Minibinder replacements against a Leptospira weilii transposase

A phenylalanine on a loop of the target stood out in an otherwise largely helical site, where hydrophobic side chains lay among charged ones. The target was an IS116/IS110/IS902 domain transposase from Leptospira weilii, possibly a single domain of it, and the binder was a helical minibinder of 94 residues.

Target sequence: MIVQAAWSLVRCQHGGKIKEFYQRLYVKKGAKKSIIATSRKMIEVLYTMIRTGNLFDSMPEETLNRKLAQYGLM

Starting binder: SKSLFERYLDLLAEEFGEFGIFLKEILISLDKEGNMEKGDEWLEKAMTDLDFVNSQIEMAEKAAKNSKSKNIKAFAKEFLEVLKLFKEHLEASQ

Modelled complex:
Amino acid sequence: MIVQAAWSLVRCQHGGKIKEFYQRLYVKKGAKKSIIATSRKMIEVLYTMIRTGNLFDSMPEETLNRKLAQYGLM
Amino acid sequence: SKSLFERYLDLLAEEFGEFGIFLKEILISLDKEGNMEKGDEWLEKAMTDLDFVNSQIEMAEKAAKNSKSKNIKAFAKEFLEVLKLFKEHLEASQ
């Protein structure tokens, strides 16, 4: 799978990238600070994926609205 | 009316149960307040409470197994790797 921009960590085959990110930080910062920084990075990655629609595979807005209406959320 | 971002968050919460509701709270705070305050609250629990971490692992495993979205499954699997780091940290501290 081709790695892209900020979301490569999530779209690369189950997370080799998040572990690599942690390991790079671990060399500089040790376990505790690296776990914290990695967690914040994951939250930021998730935020971006939702902002771009990528988390739901670029679900069209029409489809999103239909699903939400089915759940009674619209 | 709700923004596109907020509507995606509603879908996340509806389809992923407690895992989705939890993530929605963090992400709303990040979006509305521009800060990681709710994320930092999560981090505090994850750094100190092994039972909390185990419950998070269980919910993330369900999402990784059961989600119909390929990207959600991939994210849940990445999140599981992070949760395992917390578990290892807590177990080493005991």

All structures were computed, and every effect on binding was judged from those predictions rather than measured. Each mutant was made from the baseline, the best design up to that point, which was initially the starting binder.

Mutant 1. Glu14Ala/Ala74Glu vs. the baseline: predicted to be about equivalent. In the binder's first helix, Glu14 had lain against target Tyr71 and Leu73, and alanine kept only the tyrosine contact. In the fifth helix, Ala74 had grazed target Val10, while glutamate found no steady partner. These contacts appeared to matter little, and the baseline stayed.

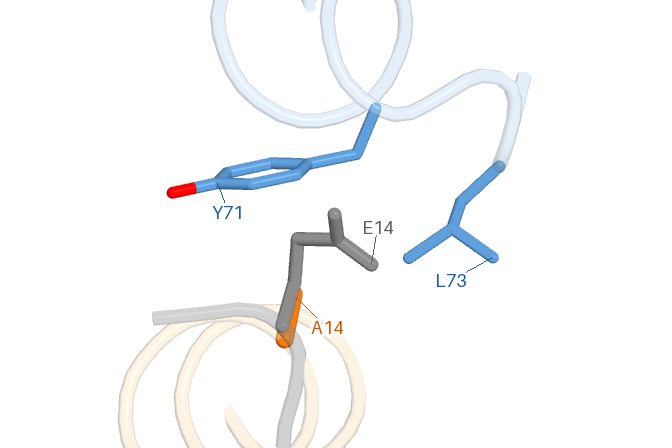
Glu14Ala beside target Tyr71 and Leu73, with the old side chain gray, the new one orange and target residues blue. Each close-up shows one of several predicted models, with close polar atoms joined by dashes; the discussion ignores those that don't recur across predictions.

Mutant 2. The Leu23Met/Glu78Met form was predicted to grip the target far less tightly. No reliable pose emerged, and it was dropped. Binder Leu23, in the second helix, had rested on target Leu46. Glu78, in the fifth, had contacted target Val10, Ile18 and Met42 and hydrogen-bonded to the Ile18 backbone. Methionine could not be expected to replace that bond, though either replacement might have been responsible.

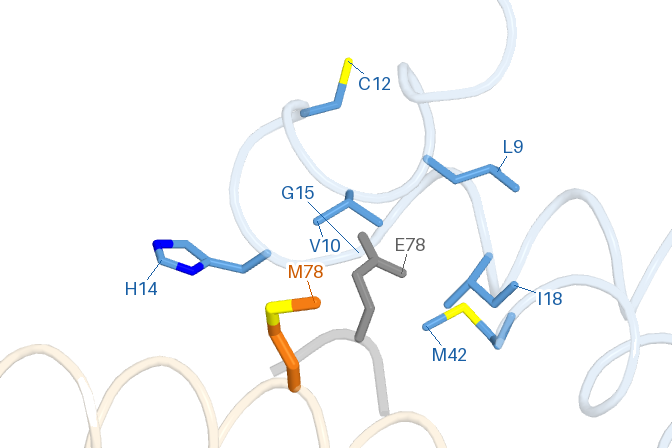
Glu78Met overlaid on the baseline pose, near target Val10, Ile18 and Met42.

Mutant 3. Engineered into the baseline, Trp42Phe/Phe75His/Glu78Gln greatly loosened predicted binding. The complex could not be modelled with confidence, and the baseline stood. Binder Trp42 had only brushed target Ser39, but Phe75 had covered target Val10, Met42 and Leu46. Histidine was probably too polar for that greasy patch, and glutamine removed the charge at binder position 78.

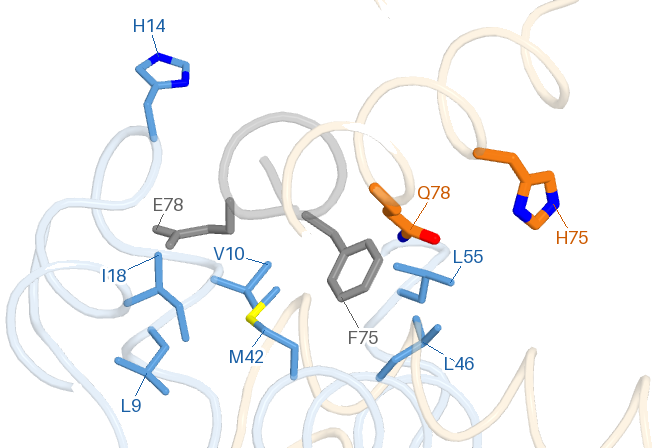
Glu78Gln and Phe75His overlaid on the baseline pose, near target Val10, Ile18, Met42 and Leu46.

Mutant 4. Met36Leu/Glu78Asn/Glu81Arg vs. the baseline: far weaker in the prediction. It too lacked a dependable pose and was discarded. Binder Met36 had reached from a loop to target Arg40 and Ile43. The shorter asparagine may have missed the target backbone that Glu78 bonded to, while Glu81Arg put a positive charge near target Lys19.

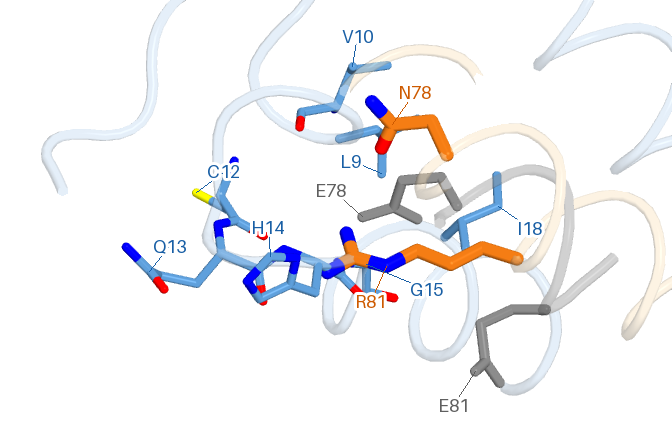
Glu78Asn and Glu81Arg overlaid on the baseline pose, near target Val10, Gly15 and Ile18.

Mutant 5. The Glu14Ala/Leu30Thr/Ser93Glu form was computed to hold the target more tightly and became the baseline. Binder Ala14 again kept only target Tyr71, loop residue Thr30 touched target Tyr47 more lightly than leucine had, and position 93 made no steady contact. Binder Asp31 lost its packing on Tyr47 and its salt bridge to target Arg51. Meanwhile, binder Asn71 took over from Ser69 in bonding to the target Leu55 backbone, and His89 gained target Lys32. These exchanges did not clearly explain the gain.

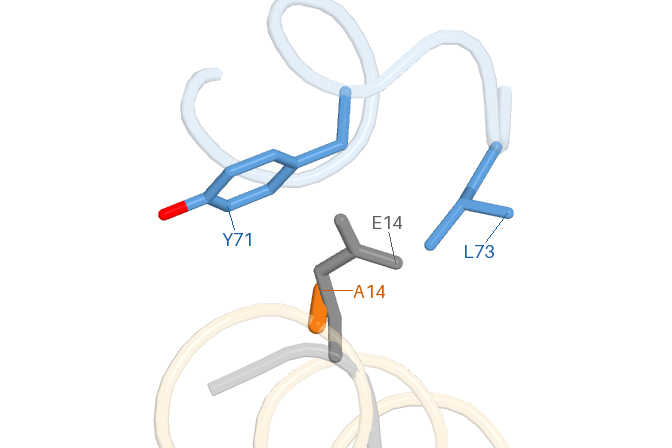
Glu14Ala beside target Tyr71 and Leu73.

Mutant 6. Introducing Tyr8Asp/Leu12Gln sharply loosened modelled binding. No credible pose remained, and the pair was rejected. In the binder's first helix, Tyr8 had lain across target Ile50, Gly53, Phe56 and Leu64, and Leu12 had also met Phe56. Charged and polar side chains presumably made poor cover for this hydrophobic surface.

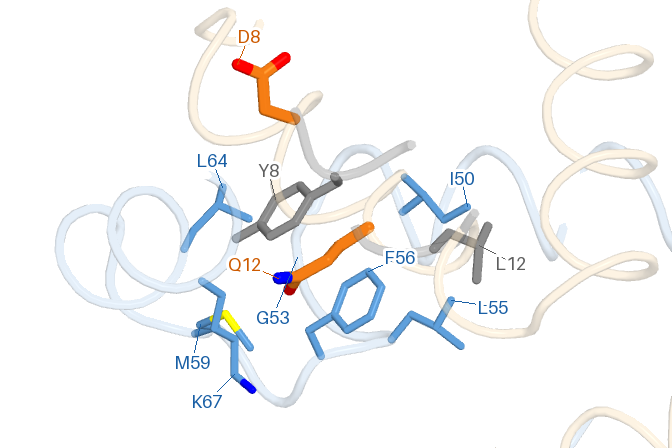
Tyr8Asp and Leu12Gln overlaid on the baseline pose, near target Ile50, Phe56 and Leu64.

Mutant 7. Arg7Lys/Ala14Ile/Ala60Ile vs. the baseline: predicted to be weaker, so not kept. Binder Lys7 preserved arginine's salt bridge to target Glu61 and hydrogen bond to Asn65. Ile14 added target Leu73, and Ile60 stayed off the interface. Elsewhere, binder Leu12 lost target Phe56 and Glu15 lost its salt bridge to target Lys67, which may have outweighed the new contacts.

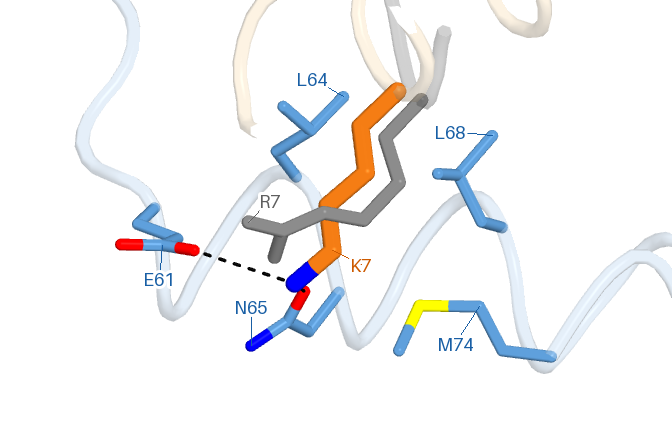
Arg7Lys among target Glu61, Leu64, Asn65, Leu68 and Met74.

Mutant 8. The Arg7Asn/Met36Asp form was expected to bind much less tightly. Its placement was uncertain, and it was set aside. Asparagine lacked the charge with which binder Arg7 had paired with target Glu61, and the length to lie along Leu64 and Leu68. Aspartate put a charge where binder Met36 had touched the hydrophobic target Ile43. Either could have hurt.

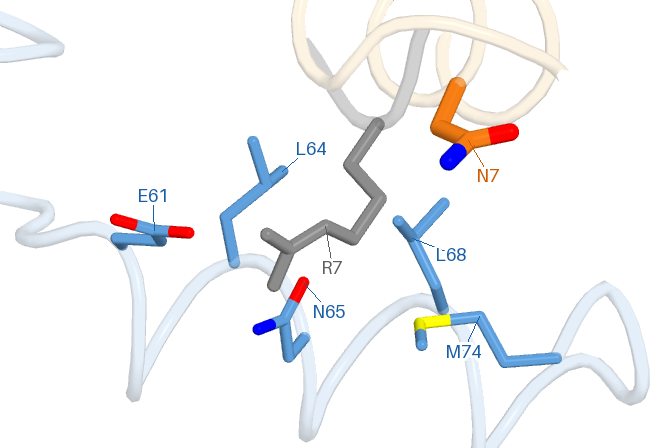
Arg7Asn near target Glu61, Leu64, Asn65 and Leu68.

Mutant 9. Built into the baseline, Lys2Arg/His89Tyr tightened predicted binding and was carried forward. Neither residue at binder position 2 had a steady partner in this comparison. Near the end of the fifth helix, Tyr89 kept histidine's contact with target Lys32 but lost Ile35. Binder Lys32 gained target Tyr47, and binder Met36 gained target Glu44. The larger ring may have suited the target lysine's hydrocarbon stem, but its effect was not isolated.

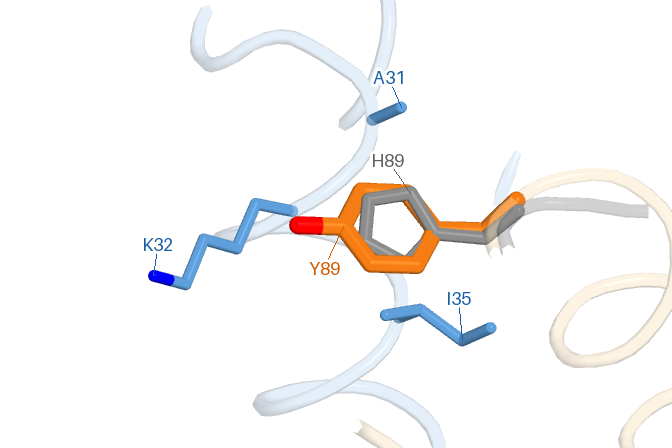
His89Tyr beside target Ala31, Lys32 and Ile35.

Mutant 10. Leu11Gln/Leu27Ile/Asp31Gln vs. the baseline: computed to be far weaker. It gave no trustworthy pose and was abandoned. Binder Leu11 had nestled among target Phe56, Met59, Leu64 and Lys67, a mostly nonpolar setting likely to disfavor glutamine. Isoleucine's different branching may also have disturbed the fit of binder position 27 against target Leu46, Tyr47 and Ile50. Binder Asp31 had only skimmed Tyr47.

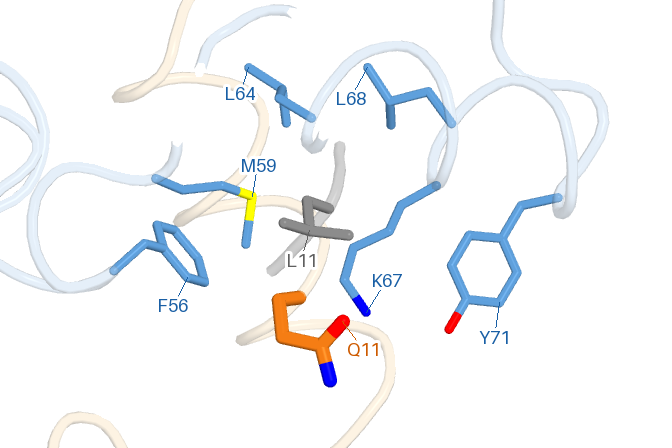
Leu11Gln overlaid on the baseline pose, among target Phe56, Met59, Leu64 and Lys67.

Mutant 11. The Ile26Met/Lys32Leu/Ala74Asn form gripped far less tightly in the prediction. No convincing pose was found, and the baseline remained. Binder Ile26 had sat on target Ile43, binder Lys32 had packed against target Tyr47 and bonded to it through the backbone, and Ala74 had lacked a steady partner. Leucine removed a positive charge near target Arg51, which might have been expected to help. The contacts offered no clear cause for the loss.

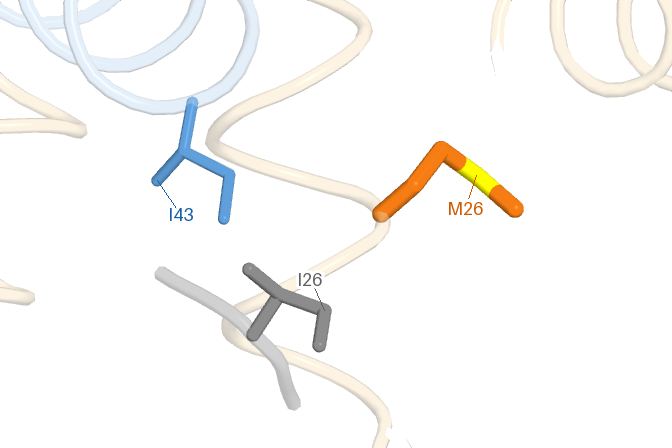
Ile26Met overlaid on the baseline pose, beside target Ile43.

Mutant 12. Adding Tyr8Asn/Lys32Arg/Glu78Asp greatly loosened computed binding, and the set was not retained. Binder Asn8 touched target Ile50 and Phe56 but gave up tyrosine's contacts with Gly53 and Leu64, and Arg32 let go of target Tyr47. Binder Asp78 traded the bond to the target Ile18 backbone for a hydrogen bond to Trp7 and a salt bridge to Arg11. The new polar contacts apparently did not repay the losses.

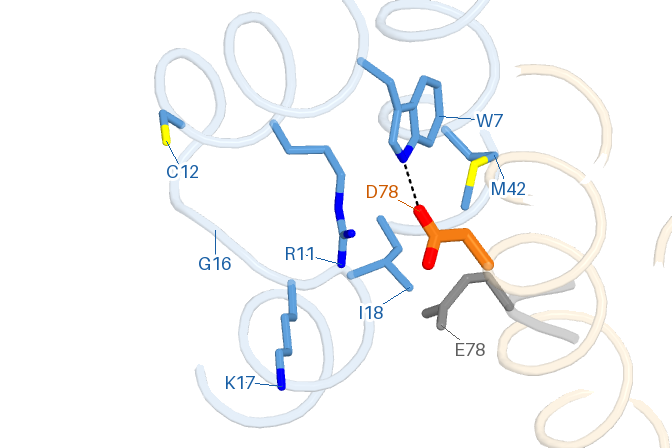
Glu78Asp among target Trp7, Arg11, Ile18 and Met42.

Mutant 13. Leu9Phe vs. the baseline: predicted to be far weaker, and rejected. Both side chains met target Ile50 from the binder's first helix. With phenylalanine, however, binder Lys32 lost its packing on target Tyr47, Asp31 moved against that tyrosine, and Asn71 lost its bond to the target Leu55 backbone. As the only replacement, the ring accounted for the decline, probably because its bulk displaced neighboring parts of the binder.

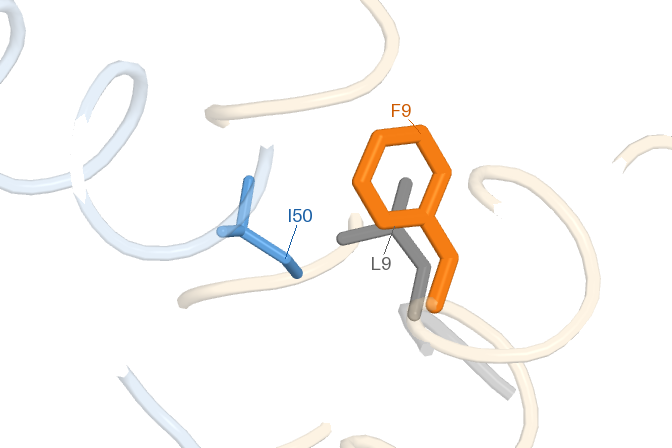
Leu9Phe beside target Ile50.

Mutant 14. The Thr30Leu/Ala64Leu form was modelled as binding much less tightly and was dropped. Binder Leu30 contacted target Tyr47 as threonine had, and Leu64, in the binder's fourth helix, made no steady target contact. Binder Asp31 regained its salt bridge to target Arg51, but Glu15 lost its bonds to target Lys67 and Tyr71, and Leu27 lost target Ile50. Either leucine might have shifted the binder's helices.

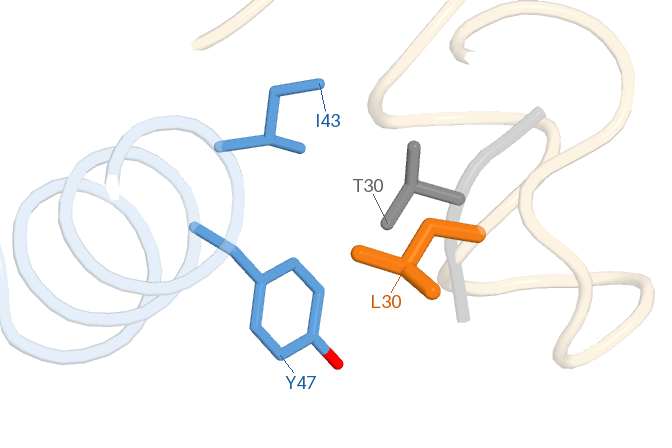
Thr30Leu near target Ile43 and Tyr47.

Mutant 15. Engineered into the baseline, Phe16Tyr tightened predicted binding and was adopted. Binder Phe16, in the first helix, had packed against target Phe56, whereas tyrosine only grazed it. Binder Glu78 gained a hydrogen bond to the target Lys17 backbone, and Met36 lost target Glu44. The benefit of this single added hydroxyl therefore seemed indirect, perhaps a small adjustment in how the binder sat.

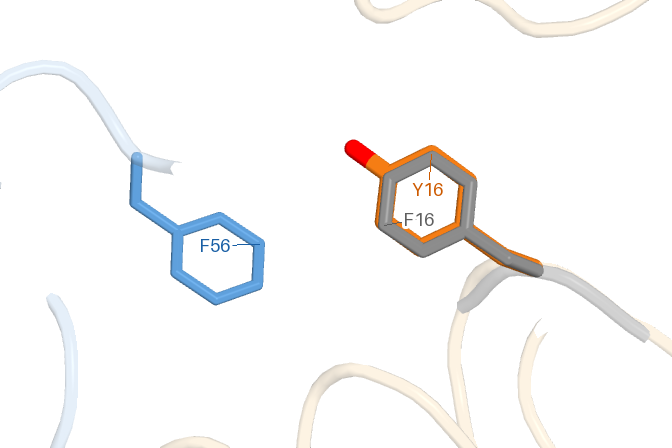
Phe16Tyr beside target Phe56.

Mutant 16. Phe5Met/Glu78Leu/Phe86Gln vs. the baseline: far weaker by prediction, so not kept. The pose shifted. Binder Phe5 had covered target Tyr47, Ile50 and Arg51, and Phe86 had covered target Ile35 and Ser39, but neither successor made steady contact. Binder Leu78 touched target Met42 but could not reproduce glutamate's bonds to the backbone of Gly16, Lys17 and Ile18. Three likely anchors went together, leaving their shares unknown.

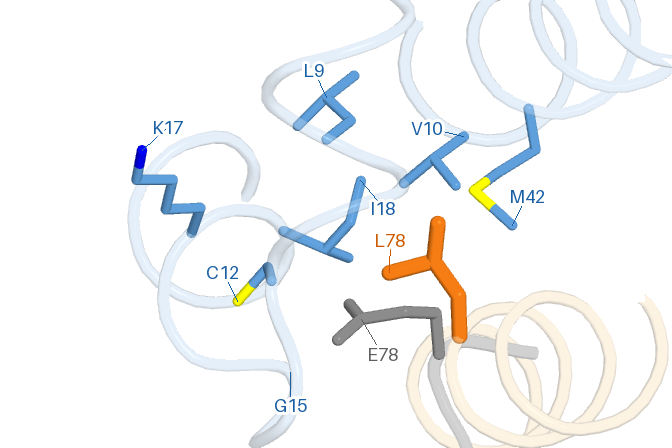
Glu78Leu near target Val10, Lys17, Ile18 and Met42.

Mutant 15 was the best design overall, carrying Lys2Arg/Glu14Ala/Phe16Tyr/Leu30Thr/His89Tyr/Ser93Glu. It was predicted to bind far better than the starting binder, with a confidently modelled interface in which binder Arg2 also bonded to the target Leu73 backbone.

Final binder: SRSLFERYLDLLAAEYGEFGIFLKEILISTDKEGNMEKGDEWLEKAMTDLDFVNSQIEMAEKAAKNSKSKNIKAFAKEFLEVLKLFKEYLEAEQ

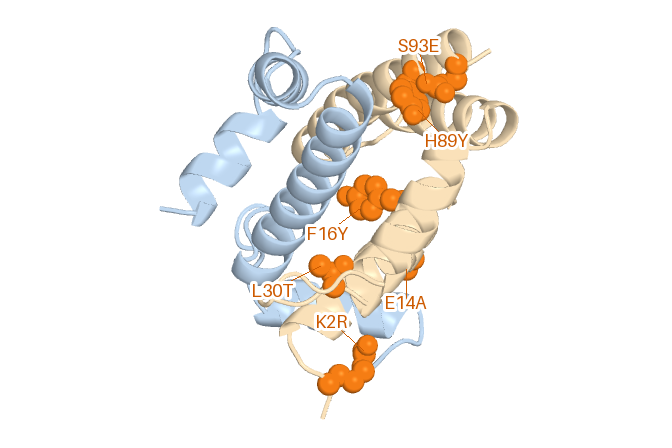
The whole final complex, with the target pale blue, the binder pale orange and side chains that differ from the start as orange spheres.

The predictions favored close-fitting hydrophobic cover for this target. Binder Phe5, Tyr8, Leu9, Leu11 and Leu12 served the surface around target Ile50, Phe56 and Leu64. Binder Leu23, Ile26 and Leu27 met target Ile43, Leu46 and Tyr47. Phe75 lay over target Val10, Met42 and Leu46, and Phe86 over target Ile35. Among polar contacts, the models favored long charged side chains: binder Arg7 for target Glu61, Glu15 for target Lys67 and Tyr71, and Glu78 for the backbone of target residues 16 to 18. Every mutant that replaced Glu78 fared far worse, although each carried other replacements too.

The predicted gains came at the margins, from Tyr16 alone and from combinations that included Thr30 or Tyr89. The predictions argued against extra bulk at binder position 9 and, with the caution due to combined replacements, against polar substitutes at the hydrophobic anchors or shorter side chains at positions 7 and 78. A new salt bridge was no guarantee of better predicted binding when existing packing and hydrogen bonds were lost alongside it.